# Tuning an antibody Fv against a fungal TUDOR domain protein

The target was the hypervirulence associated TUDOR domain-containing protein from Penicillium.

Target sequence: MSDNEVTDKHGNVINYGDYVSTKIRGGTHEGRVEEVITDLQRAEEVGVKNPPKIRFENKDGKMVAHNPGTLEVDETE

Starting Fv, numbered sequentially along each chain: VH: QVQLLQGGAGLLKPSETLSLTCAVYGGLDKSFFLSWIRQPPGKGLEWIGEIFSSGNTVYNPSLESRISISVDTSKNQVFLRVRFVTAADTAVYFCSGESGRTKSRQALAIWGQGTMVTVSS VL: DIVMTQSPLSLPVTPGEPASISCRSSQSLRRSNGNSLLVWYLQKPGQAPHLLIYLASKRASGVPGRFSGSGSGTDFTLKISRVEVEDVGVYYCMQSRRFPITFGQGTKLEIK

The predicted pose of the binder on its target:
């Protein structure tokens, strides 16, 4: 559905399984997208505010959520 | 490296529940995803769904009401269940995945050997 | 759903000759960065599918150089520059641009 599509900072549609990254204070969050949250009910269930949000497991093992427009889809090897 | 070894049922009667396992040798990465794909005899491939290390799932809408995929990370096993099977569910079932070593999306580089499931009449 | 259409469905080839397989998608597989989310697999007789090409044109590790992929958007081609006997099997294209993930119907390559 088109209402489930969100884009990264470069206009790439973000899908499940995409590798994404963003700079944060003191480093980088990066990982594979596990959830694209566009619905308020789902956002409340997982404890994120102000959808849309992209959830992924960071390298440190913690689930993080970021605004889609702050992310960059990474397709490098 | 990572290898996938499949197990589970081979012959079922209509209306039974299909249960399959996919054991992951070499351990599960934090960023893994694993897919189930089926192939009826002599036919093409159909994607069933996938699961991430978190337990989040994405299913093919055509099967969503009848399937569940789950993971037991303590045993490095992923499971597929298909309820209310019919002859149309007769197929070879594959698990497949990516270990998270590449940033390329949805390229299924690692495949199990396949499990033939026959649903009798 | 994105429909993937392969041609030909059957491809008899003499060893040493080139082979070409077409895959067409019902919607563009191209992202705004120019990459197309198109994958090629080979399923040899009695085996699981095995990854050949991803991102339309990138060879997977261990895949011989005689295999090449090209195309973008909706039209894609897999080429084998010189077919060898071990290349027999069914070739599938797959898209991962949109869920559900879908495959082409397969192209059976046979030695004639």
């Amino acid at each position: 559905m088109s209402d489930n599509e969100v884009t990264d900072k470069h206009g790439n549609v973000i899908n499940y399984g995409d590798y994404v990254s963003t700079k944060i204070r003191g480093g980088t969050h990066e990982g594979r997208v596990e959830e694209v949250i566009t619905d308020l009910q789902r956002a409340e269930e997982v404890g994120v505010k102000n959808p849309p949000k992209i959830r992924f497991e960071n390298k440190d093992g913690k689930m993080v959520a970021h605004n889609p427009g702050t992310l960059e889809v990474d397709e490098t090897e | 490296q990572v290898q996938l070894l499949q197990g589970g049922a081979g012959l079922l009667k209509p209306s039974e529940t299909l249960s399959l396992t996919c054991a992951v040798y070499g351990g599960l990465d934090k960023s893994f995803f694993l897919s189930w794909i089926r192939q009826p005899p002599g036919k093409g491939l159909e994607w069933i769904g996938e699961i991430f290390s978190s337990g989040n799932t994405v299913y093919n809408p055509s099967l969503e009401s009848r399937i569940s995929i789950s993971v037991d990370t303590s045993k490095n096993q992923v499971f597929l269940r298909v309820r209310f099977v019919t002859a149309a569910d007769t197929a070879v079932y594959f698990c497949s995945g990516e270990s998270g070593r590449t940033k390329s999306r949805q390229a299924l580089a690692i495949w199990g050997q396949g499990t033939m499931v026959t649903v009798s009449s | 759903d994105i429909v993937m259409t392969q041609s030909p469905l059957s491809l008899p080839v003499t060893p040493g000759e080139p082979a070409s397989i077409s895959c067409r998608s019902s919607q563009s597989l191209r992202r705004s960065n120019g990459n197309s989310l198109l994958v090629w697999y080979l399923q040899k007789p009695g085996q699981a599918p095995h990854l050949l090409i991803y991102l339309a044109s990138k060879r997977a590790s261990g895949v011989p150089g005689r295999f090449s992929g090209s195309g973008s958007g909706t039209d894609f081609t897999l080429k084998i520059s010189r077919v060898e006997v071990e290349d027999v099997g069914v070739y599938y294209c797959m898209q991962s641009r949109r869920f559900p993930i879908t495959f082409g119907q397969g192209t059976k390559l046979e030695i004639k």

All structures and binding effects here were computed rather than measured, and they could be mistaken.

## The CDR loops and neighboring framework

The first mutant changed heavy-chain Ser31 to Gln, heavy-chain Phe52 to Asp and light-chain Ser32 to His. It seemed unfavorable to predicted binding compared with the starting design, which served as the baseline. Neither had a reliable modelled position on the target, so contacts could not explain the difference.

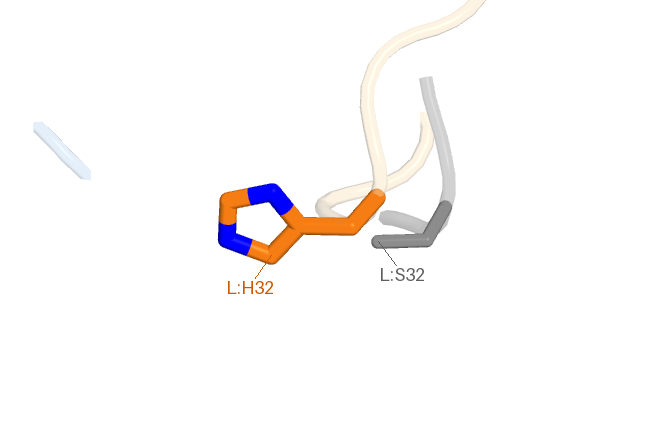
Light-chain Ser32 to His, with no target residue near enough to draw; close-ups show old side chains in gray, new ones in orange and target residues in blue. In every panel, a dashed line is a polar contact in that particular model; the text follows the consensus of the predictions, so the two can differ.

With heavy-chain Lys30 to Glu, heavy-chain Thr102 to Leu and light-chain Tyr54 to Pro, predicted binding was weaker than in the baseline. Placement remained uncertain, although proline may have strained the framework beside CDR-L2.

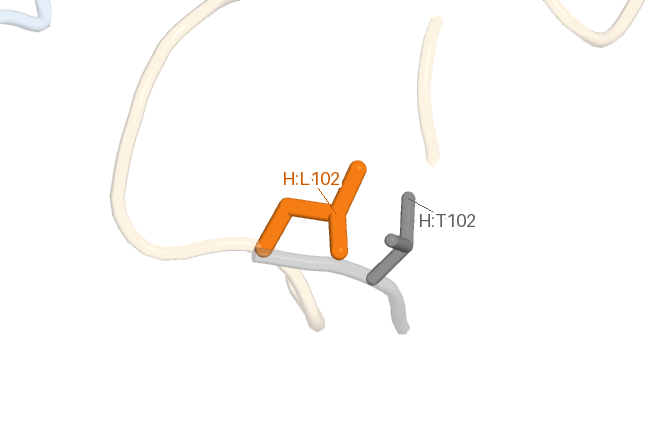
Heavy-chain Thr102 to Leu, with no target residue in drawing range.

Given heavy-chain Phe52 to Gln, light-chain Ser32 to Thr and light-chain Tyr54 to Arg, the Fv was expected to bind worse. Two aromatic rings had become flexible polar side chains, and no dependable complex emerged.

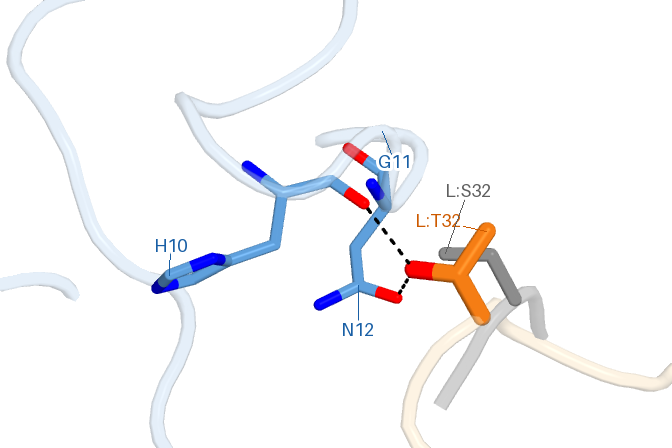
Light-chain Ser32 to Thr, with target His10, Gly11 and Asn12.

Heavy-chain Ser54 to Asp, light-chain Tyr54 to Leu and light-chain Phe99 to Val together appeared unfavorable to predicted binding. This mutant added an acid to CDR-H2 and shrank two aromatics, leaving the docking unresolved.

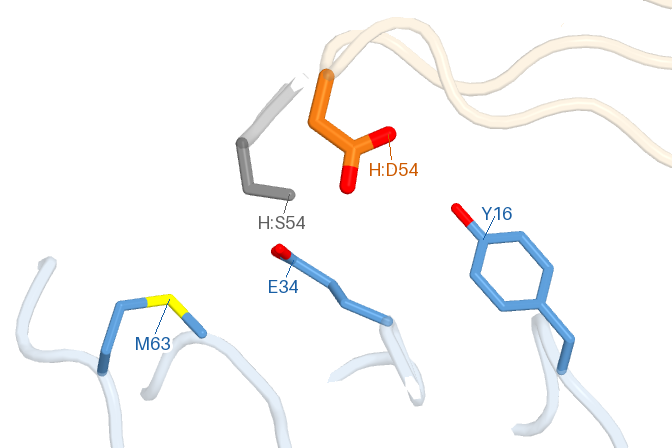
Heavy-chain Ser54 to Asp, with target Tyr16, Glu34 and Met63.

When heavy-chain Ser54 to Asp was combined with heavy-chain Arg105 to Phe and light-chain Leu55 to Gly, modelled binding was weaker. A more negative Fv might have suited this acidic target poorly, but there was no trustworthy interface to inspect.

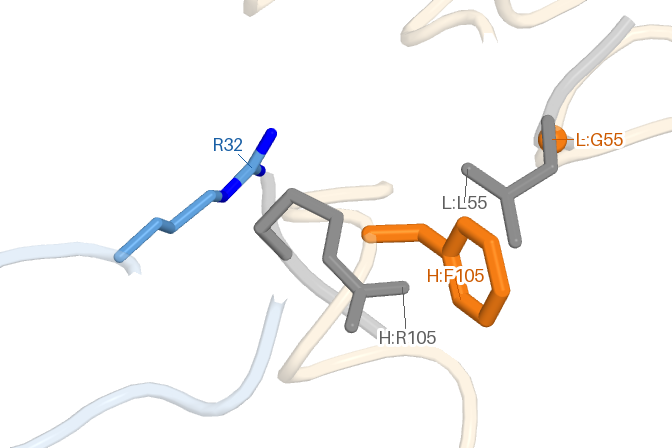
Heavy-chain Arg105 to Phe and light-chain Leu55 to Gly, with target Arg32.

With heavy-chain Ser54 to His, light-chain Asn35 to Asp and light-chain Tyr54 to Lys, the Fv was predicted to bind worse. Its orientation was again undefined, and the starting design remained the baseline.

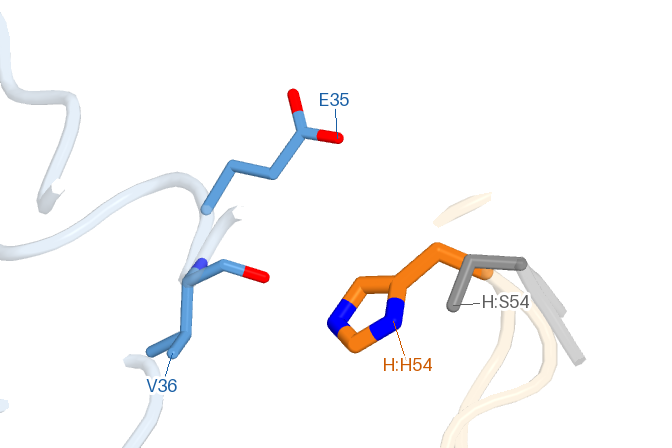
Heavy-chain Ser54 to His, with target Glu35 and Val36.

## CDR-H3 and the surrounding loops

Heavy-chain Phe33 to Ile, Arg101 to Tyr and Gln106 to Arg seemed favorable to predicted binding, and this mutant became the baseline. The model now settled on a definite complex. Heavy-chain Ile33, in CDR-H1, lay against target Arg32, whose long side chain can accommodate a hydrophobic neighbor. In CDR-H3, Arg106 hydrogen-bonded to the backbone of target Tyr16 and rested on target Gly17, despite bringing positive charge near target Arg32. Heavy-chain Tyr101 made no lasting contact. No single change could be credited.

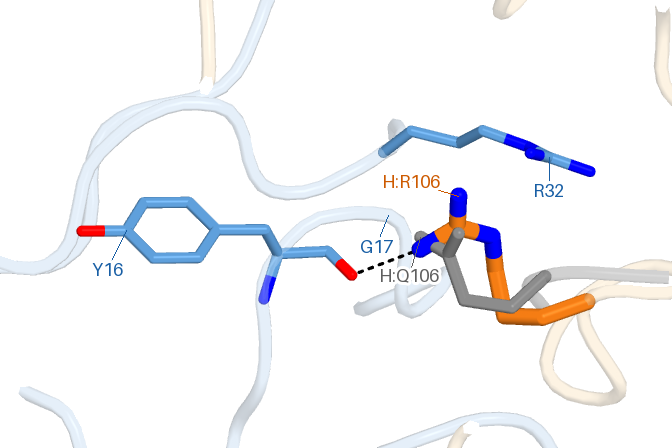
Heavy-chain Gln106 to Arg, with target Tyr16, Gly17 and Arg32.

In the mutant with heavy-chain Ser54 to Asn, heavy-chain Glu98 to Gln and light-chain Arg31 to Met, predicted binding was far weaker than in the baseline. Heavy-chain Ser54 had hydrogen-bonded to target Glu34, and heavy-chain Glu98 had formed a salt bridge with target Arg32. Light-chain Arg31 had paired with target Asp18 and Glu75 and hydrogen-bonded to the backbone of target Val13. Neutral side chains cannot form salt bridges, which probably helped explain why the defined complex disappeared.

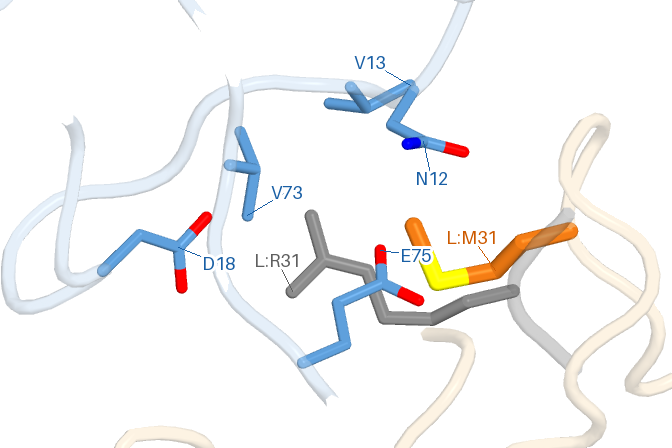
Light-chain Arg31 to Met, with target Asn12, Val13, Asp18, Val73 and Glu75.

With heavy-chain Phe52 to Tyr, heavy-chain Glu98 to Gln and light-chain Phe99 to Tyr, the Fv was expected to bind worse. Its placement became uncertain. Heavy-chain Phe52 had covered target Gly17, Val33 and Glu34, while light-chain Phe99 had leaned on target Tyr16. Added hydroxyls may have crowded these sites, but the charge pairing with target Arg32 was also removed.

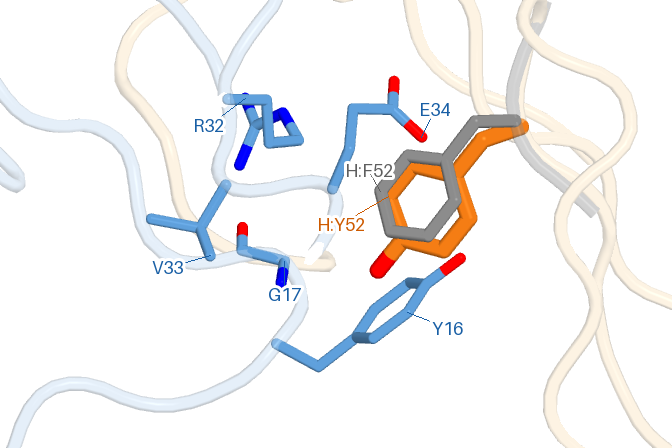
Heavy-chain Phe52 to Tyr, with target Tyr16, Gly17, Arg32, Val33 and Glu34.

Heavy-chain Lys30 to His, heavy-chain Asn56 to Arg and light-chain Tyr54 to Lys appeared unfavorable to predicted binding. The original residues had hydrogen-bonded, respectively, to the target's Lys59 backbone, Glu34 and Glu77. The mutant had no reliable docking even though two replacements put positive charge at positions that had faced acids, suggesting that reach and shape mattered too.

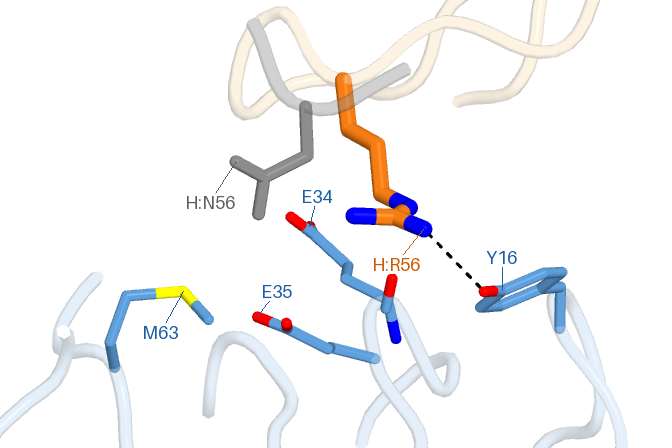
Heavy-chain Asn56 to Arg, with target Tyr16, Glu34, Glu35 and Met63.

## Loops near the target's acidic tail

In the mutant with heavy-chain Lys103 to Tyr, light-chain Asn33 to His and light-chain Ser96 to Gln, predicted binding was about as strong as before, and the baseline was kept. Heavy-chain Tyr103 still touched target Asp74 but lacked the lysine's salt bridge to it and its contact with target Tyr19. Light-chain His33 rested on target His10, whereas the asparagine had hydrogen-bonded to target Glu75. Light-chain position 96 only grazed target Asn15 either way. These polar contacts were apparently dispensable in this combination.

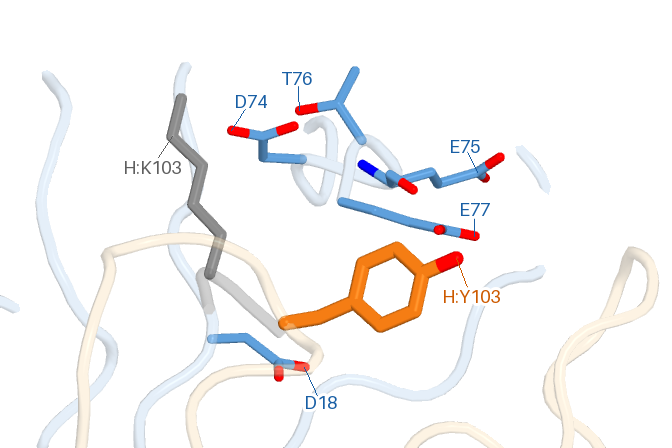
Heavy-chain Lys103 to Tyr, with target Asp18, Asp74, Glu75, Thr76 and Glu77.

With heavy-chain Thr102 to Asn and Arg105 to Asn, the Fv was predicted to bind far better, and both changes entered the baseline. Heavy-chain Thr102 had made a backbone hydrogen bond to target Arg32, and heavy-chain Arg105 had merely brushed target Glu77. Both asparagines touched the target only lightly, so direct contacts did not explain the gain.

Elsewhere in the heavy chain, the Ser99 backbone now bonded to target Arg32, Lys103 settled against target Glu75, and the hydrogen bond from Asn56 moved to the backbone of target Glu34. Heavy-chain Lys30 lost its bond to target Lys59, and heavy-chain Phe52 left target Gly17. The two small polar residues may have let CDR-H3 seat itself better.

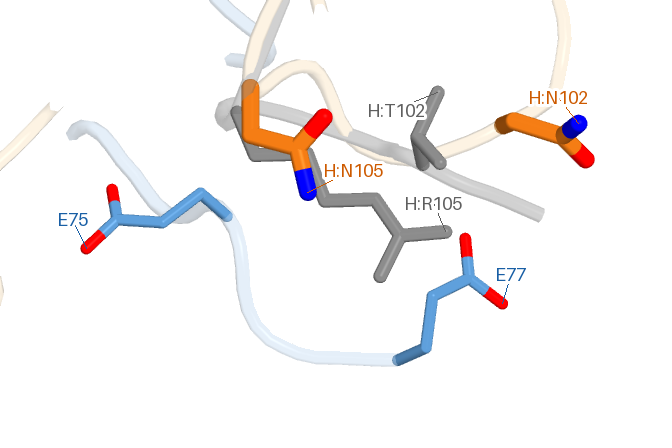
Heavy-chain Thr102 to Asn and Arg105 to Asn, with target Glu75 and Glu77.

## CDR-H1, CDR-H2 and CDR-L3

Heavy-chain Ser31 to Pro, heavy-chain Phe52 to Ser and light-chain Phe99 to Asp seemed highly unfavorable to predicted binding. Heavy-chain Ser31 had only skimmed target Glu57. Heavy-chain Phe52, however, had covered target Val33 and Glu34, while light-chain Phe99 had lain against target Tyr16 and made a backbone hydrogen bond to target Asn15. Removing both rings likely cost nonpolar contact, and proline may have distorted CDR-H1. No dependable complex remained.

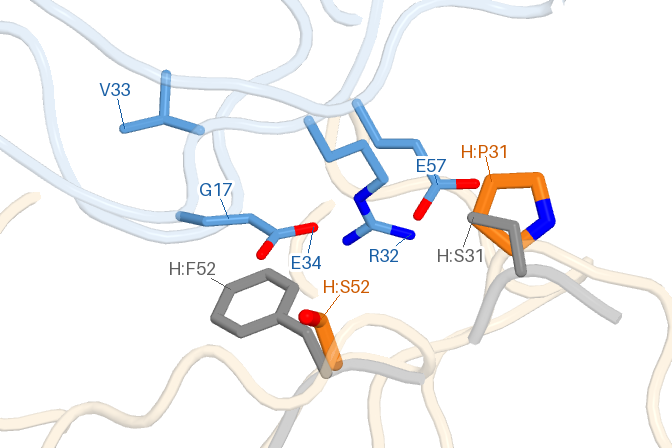
Heavy-chain Phe52 to Ser and Ser31 to Pro, overlaid on the earlier complex, with target Gly17, Arg32, Val33, Glu34 and Glu57.

In the mutant with heavy-chain Lys30 to Arg, Asn56 to Thr and Gly100 to Ala, modelled binding was stronger, making it the new baseline. Heavy-chain Arg30 formed a salt bridge with target Glu57, where the lysine had held no stable contact. Heavy-chain Thr56 stayed against target Glu34 and hydrogen-bonded to its side chain instead of its backbone, a natural role for a hydroxyl. Heavy-chain Ala100, like the glycine, grazed target Tyr19 and Arg32. The heavy-chain Asn102 backbone gained a bond to target Arg32, while heavy-chain Lys103 lost its salt bridge to target Asp74. The new polar contacts plausibly outweighed that loss.

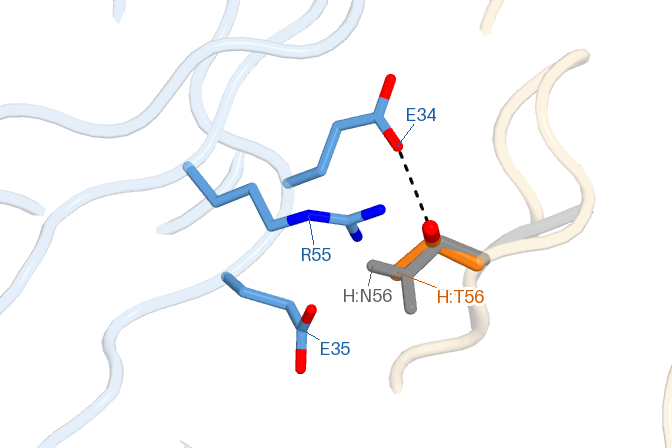
Heavy-chain Asn56 to Thr, with target Glu34, Glu35 and Arg55.

With heavy-chain Val58 to Lys, heavy-chain Ser104 to Leu and light-chain Phe99 to Arg, the Fv was expected to bind far worse. Heavy-chain Lys58 and light-chain Arg99 still touched target Tyr16, but put charges where hydrophobic side chains had been. Heavy-chain Leu104 pressed against target Glu75 and Glu77, where the serine had made no steady contact. Heavy-chain Glu50 and Phe52 gained contacts with target Tyr16, but the heavy-chain Ser99 bond to target Arg32 was among those lost. The chemistry was probably mismatched at both sites, with charges around a ring and a hydrocarbon against acids.

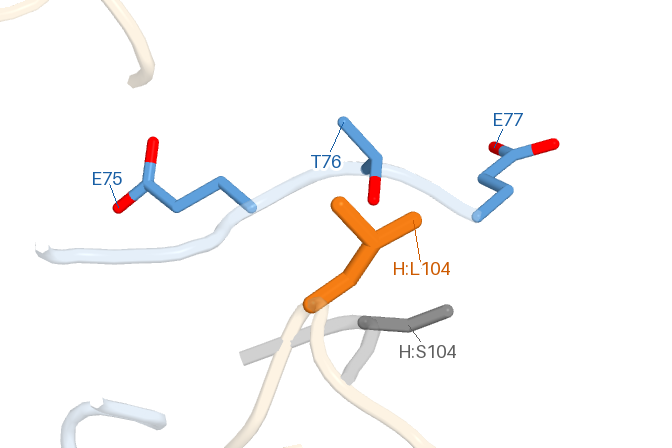
Heavy-chain Ser104 to Leu, with target Glu75, Thr76 and Glu77.

Heavy-chain Phe52 to Val, light-chain Arg31 to Leu and light-chain Arg97 to Lys appeared highly unfavorable to predicted binding. The model could no longer place the Fv reliably. Valine offered less surface than phenylalanine to target Val33 and Glu34, and leucine could not reproduce the salt bridges from light-chain Arg31 to target Asp18 and Glu75. Light-chain Arg97 had only brushed target Asn12, Val13 and Asn15, making it the least likely cause.

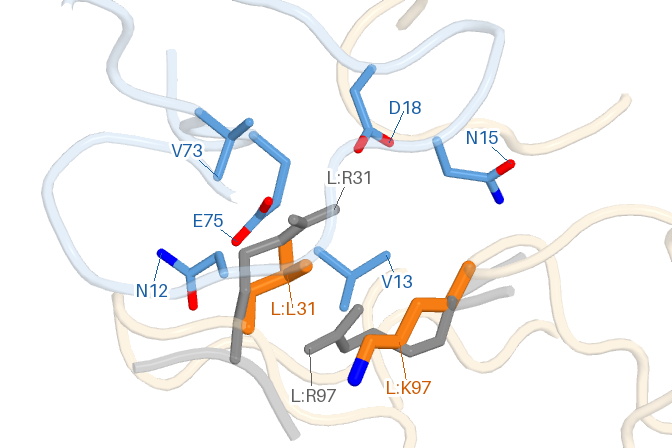
Light-chain Arg31 to Leu and Arg97 to Lys, overlaid on the earlier complex, with target Asn12, Val13, Asn15, Asp18, Val73 and Glu75.

## The whole interface

The best design carried heavy-chain Arg30, Ile33, Thr56, Ala100, Tyr101, Asn102, Asn105 and Arg106, with the light chain unchanged. It had a well-defined modelled interface and was predicted to bind far better than the starting Fv.

Final sequence: VH: QVQLLQGGAGLLKPSETLSLTCAVYGGLDRSFILSWIRQPPGKGLEWIGEIFSSGTTVYNPSLESRISISVDTSKNQVFLRVRFVTAADTAVYFCSGESAYNKSNRALAIWGQGTMVTVSS VL: DIVMTQSPLSLPVTPGEPASISCRSSQSLRRSNGNSLLVWYLQKPGQAPHLLIYLASKRASGVPGRFSGSGSGTDFTLKISRVEVEDVGVYYCMQSRRFPITFGQGTKLEIK

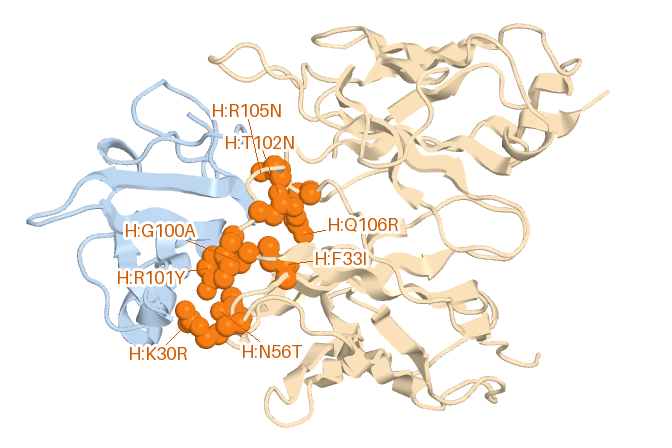
The final complex, with the target in pale blue, the binder in pale orange and the changed side chains as orange spheres.

Because changes always came in groups, the preferences at individual positions were inferences. The predictions favored surrounding target Arg32 with an acid at heavy-chain 98, a branched hydrophobic residue at heavy-chain 33, and backbone hydrogen bonds from heavy-chain 99 and 102. They favored heavy-chain Arg106 against target Gly17, and small polar residues at heavy-chain 102 and 105, the latter ultimately hydrogen-bonding to target Asp18.

The target's acids were best met by well-placed charges and hydrogen-bond donors. Light-chain Arg31 paired with target Asp18 and Glu75, heavy-chain Arg30 with target Glu57, and light-chain Arg98 with target Glu5. Heavy-chain Ser54 and Thr56 offered hydroxyls to target Glu34, and light-chain Asn33 and Asn35 offered amides to target Glu75. Nonpolar contact came from heavy-chain Phe52 on target Val33 and Glu34, and from heavy-chain Val58 and light-chain Phe99 on target Tyr16.

The predictions disfavored every combination that replaced either of those phenylalanines or light-chain Tyr54, or that neutralized heavy-chain Glu98 or light-chain Arg31. They also argued against adding charges around target Tyr16 or hydrophobic bulk at heavy-chain 104, beside the target's acidic tail.